# Reshaping a nanobody's contacts with hemagglutinin

The target is hemagglutinin from Enterobacter cloacae; the sequence shown may be one domain of it.

Target sequence: MDKQLQRVKELHALYDKSNKINHLTIDGNRIDLGTEGRRYGTAKVFNSQKLTDKQIHNYAQELAGNKKLEPVGPGVFNAKLGDGSSITLRSVSKSKEETGARWTIDVRGNPDLKNLAMKFNKVEIKFK

Starting nanobody, numbered sequentially along the chain: QVQLQESGGGLVQPGGSLRLSCSASGSIYRILEMGWYRQALGKQRELVANISSDGSTNYIDSVKGRFTISRDNAKNMVYLQMNSLKPEDTAVYFCNAQIIEYGGGYYYDEYWGQGTQVTVSS

Computed backbone of the complex, before any changes:
Amino acid sequence: MDKQLQRVKELHALYDKSNKINHLTIDGNRIDLGTEGRRYGTAKVFNSQKLTDKQIHNYAQELAGNKKLEPVGPGVFNAKLGDGSSITLRSVSKSKEETGARWTIDVRGNPDLKNLAMKFNKVEIKFK
Amino acid sequence: QVQLQESGGGLVQPGGSLRLSCSASGSIYRILEMGWYRQALGKQRELVANISSDGSTNYIDSVKGRFTISRDNAKNMVYLQMNSLKPEDTAVYFCNAQIIEYGGGYYYDEYWGQGTQVTVSS
Repeated sequence: MDKQLQRVKELHALYDKSNKINHLTIDGNRIDLGTEGRRYGTAKVFNSQKLTDKQIHNYAQELAGNKKLEPVGPGVFNAKLGDGSSITLRSVSKSKEETGARWTIDVRGNPDLKNLAMKFNKVEIKFK
Repeated sequence: QVQLQESGGGLVQPGGSLRLSCSASGSIYRILEMGWYRQALGKQRELVANISSDGSTNYIDSVKGRFTISRDNAKNMVYLQMNSLKPEDTAVYFCNAQIIEYGGGYYYDEYWGQGTQVTVSS
């Protein structure tokens, strides 16, 4: 779907260290990278308090394209994509108290992001 | 606490075979994806193969037709059958899994084993 490709391109630009992008726009809302963001690894924490849970779920579903996010445990949703990659949307995390994130999206094994995420094979987007 | 443990590495001649095993233990609610990664000396870790809980598999091109990933959900095991081994397959092989654990609450995290050496020498 065009939206899925667009969302992945936006993440590629965000996670490319040669770019100085510090925000995402989701459903017309600009959310900025928080001061608590991890600069190491692939995790980024956003000041997204103006987004509803539904808007965050819809963003995760756009990343998953035509594969529905299915519940796989309490507070955990997952979609396995046709190329072997996956999207996980979760409200449970060992780091939740430190980051304040309501939701985390793991974009795992995406071929367009692999060089940005080689050590961990994923990028993490945390929504406060 | 969840732990992953690999076994089955070793020294083998080109054209030979090895079977790697990985067990997951601890307070596991559900294991989502399991996989094998490898890291050759002086190189970055790369995916080799993964397998989802429904049995769907994915392989990098360089191992297709030679390696087979499989999984036993009842035993929390993942395997990598490596056939027709080449010197370029020499690496430390790491088990990886995304696990929802259960112990006073639900947690999701990614886990890695300590690695097992595979050496293919002519």

Every structure and every binding outcome below is computed by a model, not measured at the bench.

## The third loop beside Arg108 and Lys122

Our model suggests that Gln98 to Trp badly hinders recognition of the target. The starting design remains the parent. Gln98 sits in the binder's third loop (CDR3), where it hydrogen-bonds to the target's Arg108 and lies against it. Trp is far bulkier and may not fit here, but the model finds no reliable placement for this variant, so its contacts cannot settle the matter.

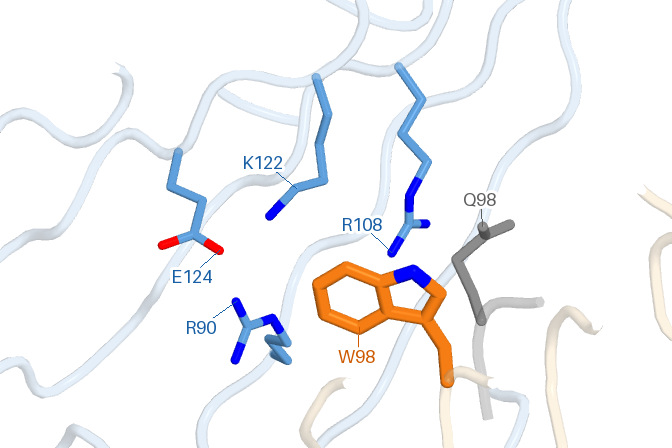
Gln98 to Trp, with the old side chain in gray, the new one in orange, and target residues including Arg108 and Lys122 in blue. Each close-up shows one of several predicted models, with close polar atoms joined by dashes; a bond that most other predictions lack is treated as absent in the text.

Binding-wise, the Glu110 to Ile variant is predicted to be impaired, and the parent is kept. Glu110, near the end of the third loop, forms salt bridges with the target's Arg108 and Lys122. Ile still rests against both residues, and the binder's Ser52 gains a hydrogen bond to Lys80. The likely cost is charge: a nonpolar side chain cannot pair with two basic ones.

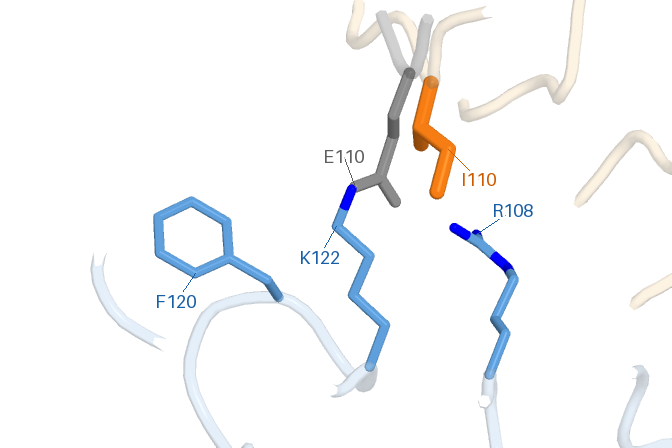
Glu110 to Ile, beside the target's Arg108, Phe120 and Lys122.

## The second and third loops together

Basically, Ser52 to Leu combined with Gln98 to Trp pushes predicted binding upward, and this double variant becomes the new parent. Position 52 lies in the second loop (CDR2), where Ser touches the target's Lys80; Leu reaches both Lys80 and Gly84. Trp98 now lies against Arg108 and Lys122. Nearby, the binder's Asn50 gains a hydrogen bond to the backbone of Gly84, Asp54 meets Lys80, and Ser56 meets Gly82, while Glu110 loses its salt bridge with Arg108. The larger nonpolar surface plausibly helps. Since Trp98 alone fares badly in the starting design, its benefit appears to depend on its surroundings, including Leu52.

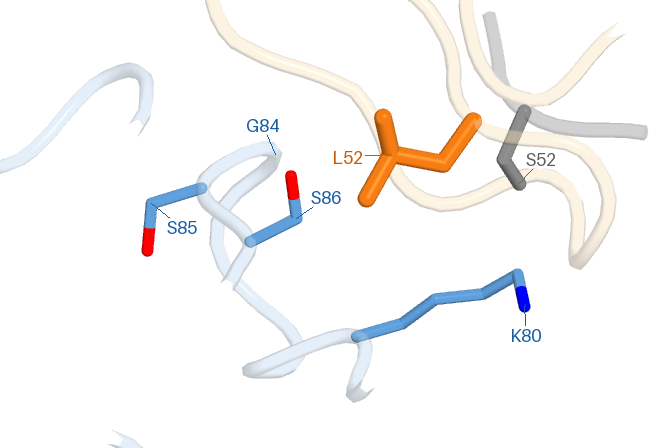
Ser52 to Leu, beside the target's Lys80, Gly84, Ser85 and Ser86.

## The first loop, near Arg108 and Val72

The affinity of the Glu33 to Ile variant, set against the parent, is predicted to come out far behind, so the substitution is dropped. In the parent, Glu33 of the first loop (CDR1) forms a salt bridge with the target's Arg108. Ile carries no charge and cannot replace that pairing, which is a probable reason for the drop. The model gives no dependable pose from which to read new contacts.

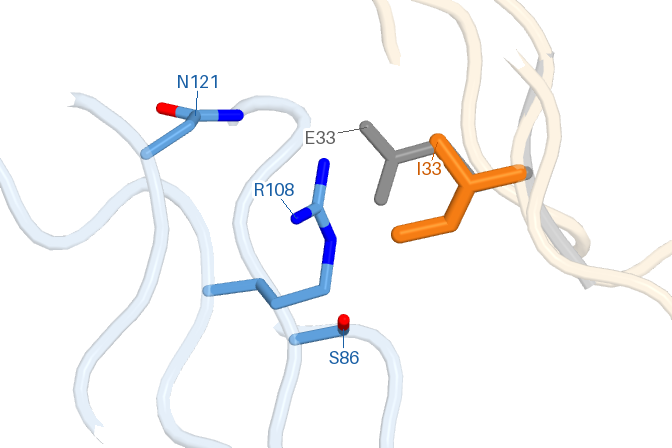
Glu33 to Ile, laid onto the earlier design's pose beside the target's Ser86, Arg108 and Asn121.

The binder is altered by Arg30 to Asn and Glu110 to Asp. Its predicted grip on the target is thereby tightened, and the pair is carried forward. At position 30, in the first loop, both Arg and Asn hydrogen-bond to the backbone of the target's Val72, but Asn gives up Arg's additional packing there. At position 110, neither acid holds a steady contact in these models. Asn evidently preserves the polar link with a shorter, uncharged side chain, yet the contacts do not explain the gain, and neither substitution can claim it alone.

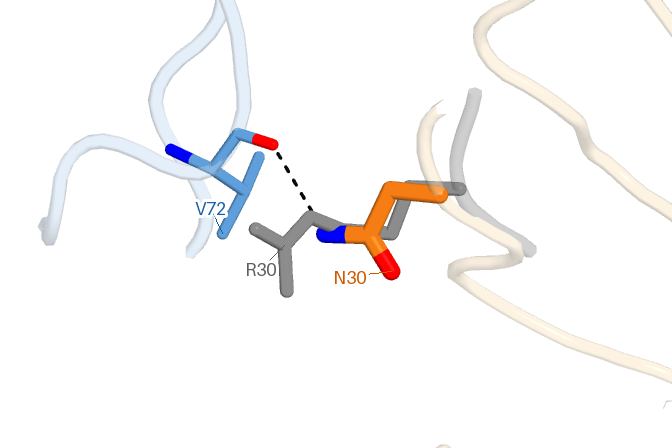
Arg30 to Asn, beside the target's Val72.

## The middle of the third loop

As a variant of the parent, Ile100 to Trp with Tyr108 to Gln is predicted to be a much weaker binder of the target. The parent stands. Ile100 nestles against the target's Val72 and Val76, while Tyr108 covers Thr88 and Arg90. Trp may be too large for the place Ile fills, but no trustworthy pose emerges, and the two substitutions cannot be judged separately.

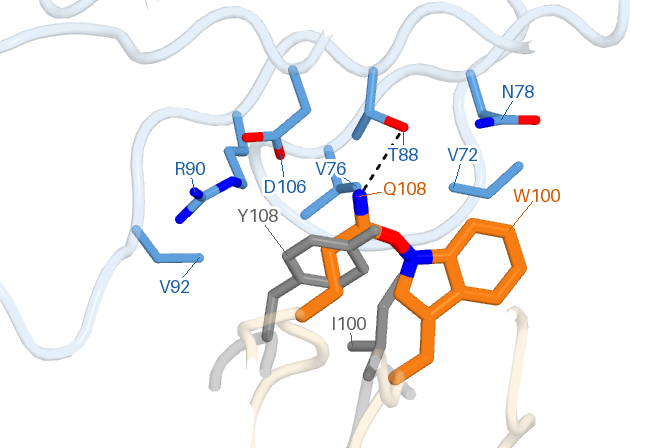
Ile100 to Trp and Tyr108 to Gln, near target residues including Val72, Val76, Thr88 and Arg90.

## Positions 52 and 98

Our model suggests that Leu52 to Ser with Trp98 to Gln hinders recognition of the target, so the parent is retained. Ser52 keeps contact with Lys80 but loses Gly84; Gln98 keeps Arg108 but loses Lys122. The binder also loses Glu33's salt bridge with Arg108, Asn50's bond to the Gly84 backbone and Asp54's contact with Lys80. Tyr37 gains contact and a hydrogen bond with Asn121, and Glu101 gains a salt bridge with Lys94. These gains apparently do not repay the lost nonpolar coverage and the contacts lost with it.

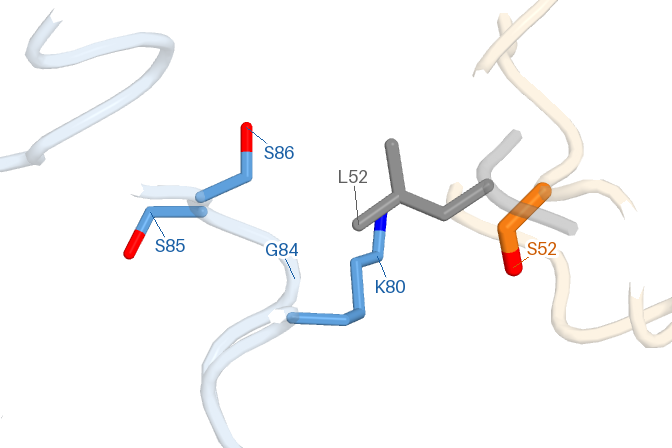
Leu52 to Ser, from the variant that also carries Trp98 to Gln, beside the target's Lys80, Gly84, Ser85 and Ser86.

Binding-wise, the variant with Leu52 to Ser and Trp98 to Asp is predicted to be severely impaired; the parent is unchanged. Asp98 does form a salt bridge with Arg108, and Glu33 and Glu101 gain salt bridges with Lys80 and Lys94. Arg45 also meets Phe120. However, Ser52 only grazes Lys80, and contacts from Tyr29 to Gly73, Asp54 to Lys80 and Ser56 to Gly82 disappear. The inference is that added charge pairing does not make up for lost packing.

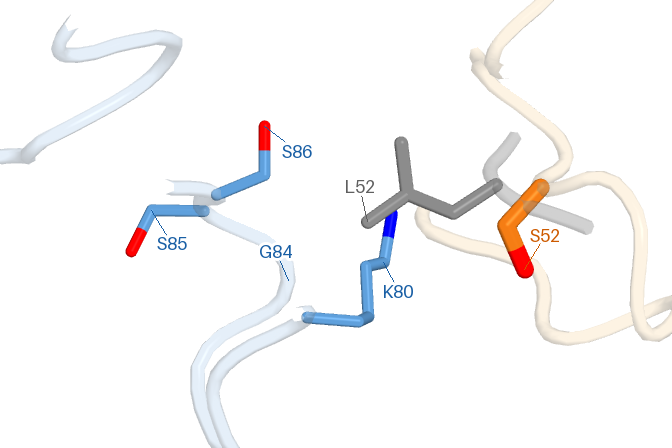
Leu52 to Ser, from the variant that also carries Trp98 to Asp, near the target's Lys80, Gly84, Ser85 and Ser86.

Basically, Leu52 to Ile pushes predicted binding downward, and Leu52 stays in the parent. Ile touches the same two target residues, Lys80 and Gly84. Ser56 exchanges its contact with Gly82 for a hydrogen bond to the backbone of Gly84, Leu47 reaches Asn121, and Glu101 pairs with Lys94. Leu and Ile are equally large and both nonpolar, so side-chain shape may matter, though the contacts do not show why.

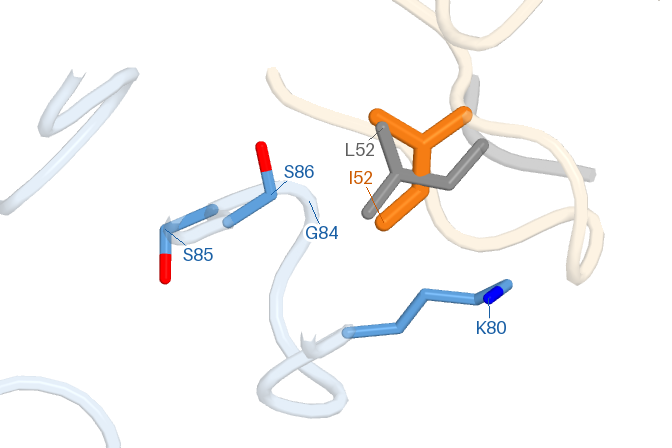
Leu52 to Ile, beside the target's Lys80, Gly84, Ser85 and Ser86.

## The first loop and the Gly82 to Gly84 turn

The affinity of the variant with Asn30 to Asp and Asn58 to Thr, set against the parent, is predicted to come out far behind. Neither change is kept. Asp30 loses the hydrogen bond to the backbone of Val72 and retains only a weak contact. In the second loop, Thr58 gains a hydrogen bond to the backbone of the target's Asp83, where Asn58 had only light contact. Tyr37 gains one to the backbone of Phe120, but Ser56 leaves Gly82. Losing Asn30's polar link may contribute; the paired design leaves each substitution's share unknown.

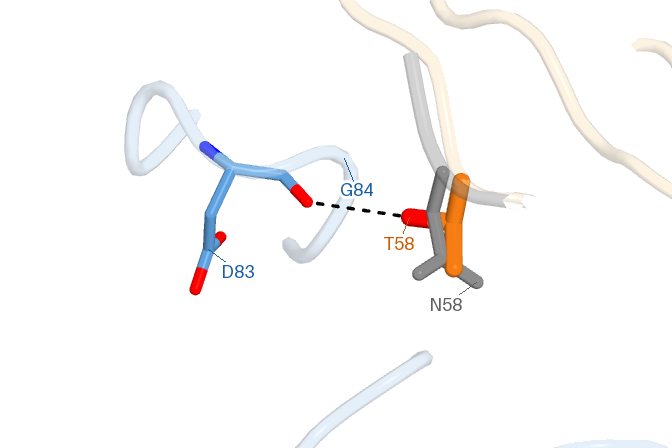
Asn58 to Thr, beside the target's Asp83 and Gly84.

The binder is altered by Glu33 to Trp and Ile100 to Tyr. Its predicted grip on the target is thereby greatly loosened, and the parent survives intact. The parent uses Glu33 to pair with Arg108 and Ile100 to cover Val72 and Val76. Trp cannot supply the lost negative charge, a likely part of the problem. Without a reliable pose, the contribution of Tyr100 remains unclear.

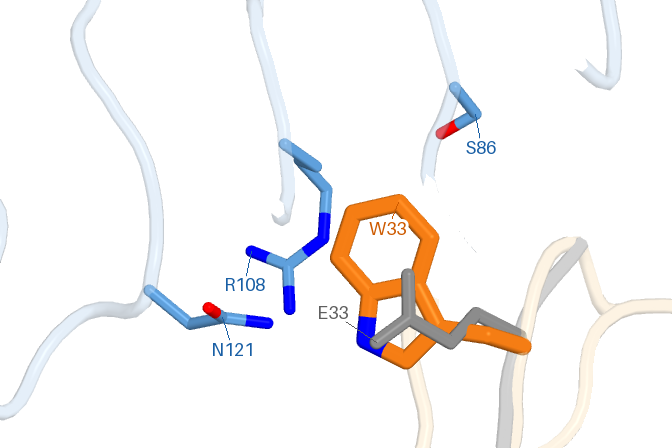
Glu33 to Trp, laid onto the earlier design's pose near the target's Ser86, Arg108 and Asn121.

As a variant of the parent, Tyr29 to Phe with Leu32 to Pro is predicted to be a much weaker binder of the target, and the pair is set aside. Both positions lie in the first loop. Phe29 keeps Gly73 and gains Val72 but loses Pro74; Pro32 loses Leu's contact with Val72 and only brushes Lys80. Leu47 gains contact with Asn121, and Asp110 a salt bridge with Arg108. Reduced nonpolar contact at position 32 may outweigh these gains, but the two substitutions are not separated.

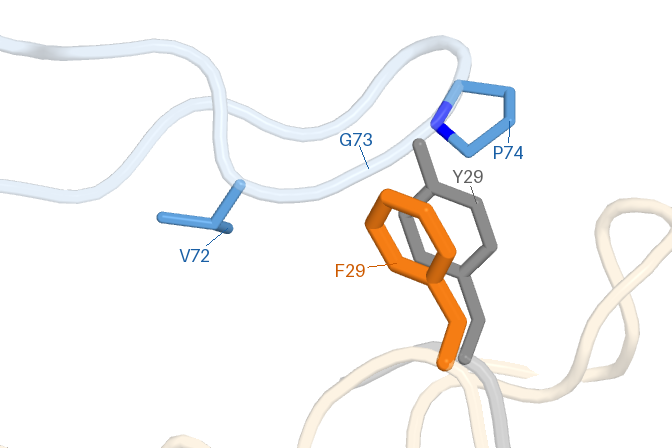
Tyr29 to Phe, beside the target's Val72, Gly73 and Pro74.

Our model suggests that Glu33 to Thr with Ser53 to Trp strongly hinders recognition of the target. The parent is preserved. Glu33 pairs with Arg108, and Ser53, in the second loop, hydrogen-bonds to Lys80. Thr is polar but uncharged, so it cannot restore the salt bridge. No dependable pose shows what Trp53 does, and its share of the loss is unresolved.

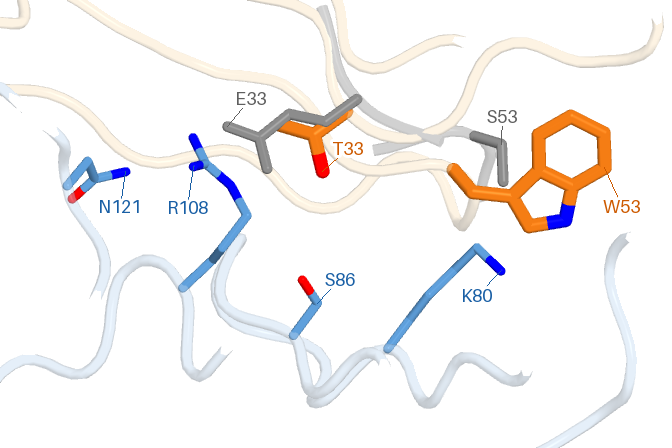
Glu33 to Thr and Ser53 to Trp, laid onto the earlier design's pose near the target's Lys80, Ser86, Arg108 and Asn121.

Binding-wise, the variant with Asn30 to Asp and Ser56 to Val is predicted to be severely impaired, leaving the parent in place. Asp30 again loses the bond to the backbone of Val72. Val56 skims Gly82, Asp83 and Gly84 without the firmer contact that Ser makes with Gly82. Tyr108 gains a hydrogen bond through its own backbone to Arg90, and Asp110 a salt bridge with Lys122. The weakened contacts at both changed positions fit the loss, but do not divide it between them.

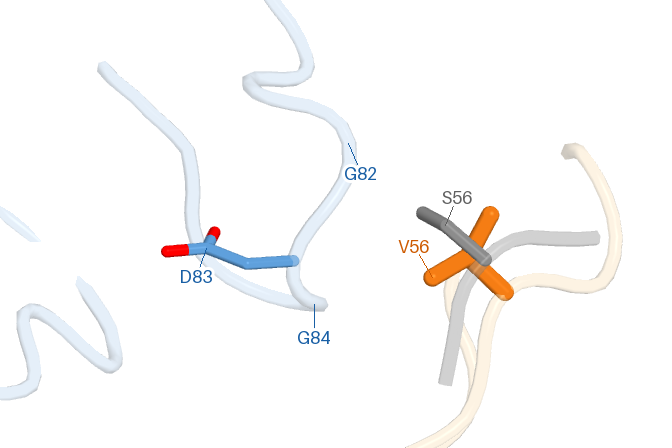
Ser56 to Val, beside the target's Gly82, Asp83 and Gly84.

Basically, Ser56 to His pushes predicted binding sharply downward, and Ser56 is retained. This second-loop residue shifts its contact from Gly82 to Gly84. His is much larger than Ser, so bulk may be poorly tolerated beside this turn; the single change of contact hardly accounts for so large a drop.

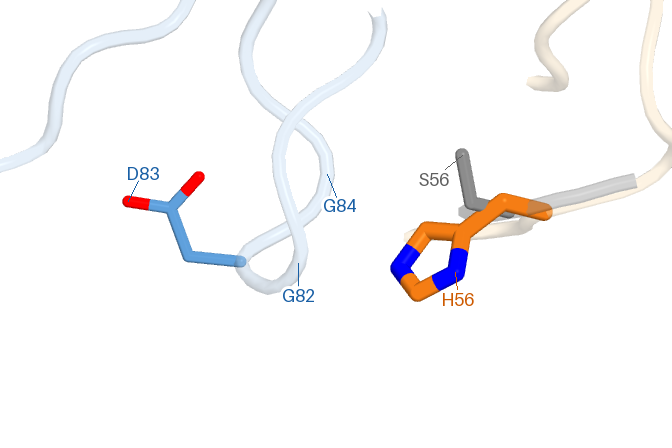
Ser56 to His, beside the target's Gly82, Asp83 and Gly84.

The affinity of the variant with Glu33 to Phe and Asn58 to Lys, set against the parent, is predicted to come out far behind, and the parent is kept. Phe33 lacks the charge that Glu33 uses to pair with Arg108, a plausible source of loss. Asn58 makes only light contact with Asp83 and Gly84. The model offers no reliable pose, so the effect of Lys58 cannot be isolated.

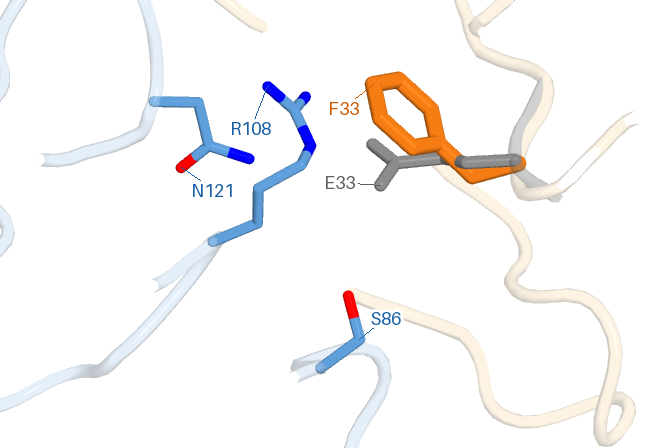
Glu33 to Phe, laid onto the earlier design's pose near the target's Ser86, Arg108 and Asn121.

## The third loop over Thr88 and Arg90

The binder is altered by Tyr108 to Thr. Its predicted grip on the target is thereby tightened, and the variant becomes the parent. Tyr108 covers Thr88 and Arg90, whereas Thr108 has only slight contact with Val76 and Arg90. Meanwhile, Trp98 gains packing against Thr88 and Asp106 and a hydrogen bond to Thr88, while leaving Lys122. The smaller Thr may make room for Trp98 to engage this surface.

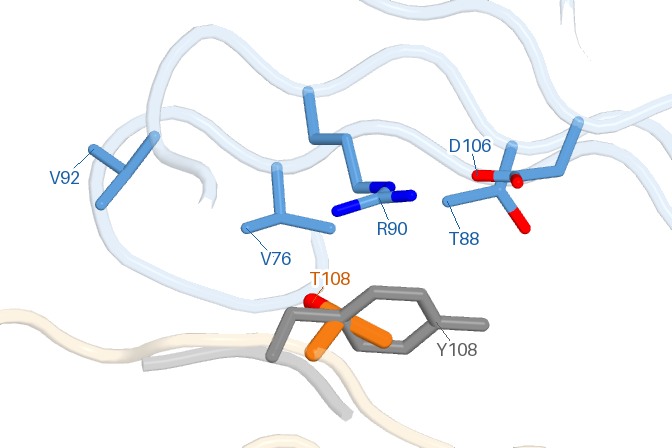
Tyr108 to Thr, near target residues including Val76, Thr88, Arg90 and Asp106.

## The complete interface

This last variant is the best overall, with predicted binding far better than the starting design's. It carries Asn30, Leu52, Trp98, Thr108 and Asp110.

Final nanobody sequence: QVQLQESGGGLVQPGGSLRLSCSASGSIYNILEMGWYRQALGKQRELVANILSDGSTNYIDSVKGRFTISRDNAKNMVYLQMNSLKPEDTAVYFCNAWIIEYGGGYYTDDYWGQGTQVTVSS

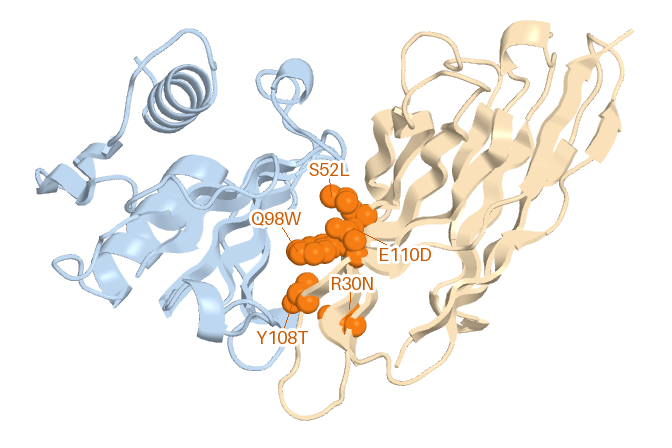
The whole final complex, with the target in pale blue, the binder in pale orange, and side chains that differ from the start as orange spheres.

## What this target wants from a binder

The predictions favor nonpolar cover combined with well-placed acids. Leu52 spans Lys80 and Gly84, and Trp98 lies across Thr88, Asp106 and Arg108. Trp98 should be considered with its surroundings: alone in the starting design it is predicted to fail. Ile100 covers Val72 and Val76; Trp and Tyr there both appear in failing pairs, so caution is sensible but the cause is unproven.

The target's basic residues favor acidic partners. Keep Glu33 opposite Arg108: Ile fails alone, and Trp, Thr and Phe fail in pairs. An acid also suits position 110, where the final Asp pairs with Arg108 and Lys122. Charge is not welcome everywhere, however: Asp98 comes with a large predicted loss when paired with Ser52.

At position 30, uncharged, polar Asn is favored for reaching the Val72 backbone; Asp does poorly in both pairs tested. Keep position 56 small, since His fails alone and Val fails in a pair. A modest Thr at position 108 is favored over Tyr, perhaps because it gives Trp98 room. Tyr29 and Leu32 are sensible to retain, though their separate importance remains untested. Whether the final design truly binds is still unknown.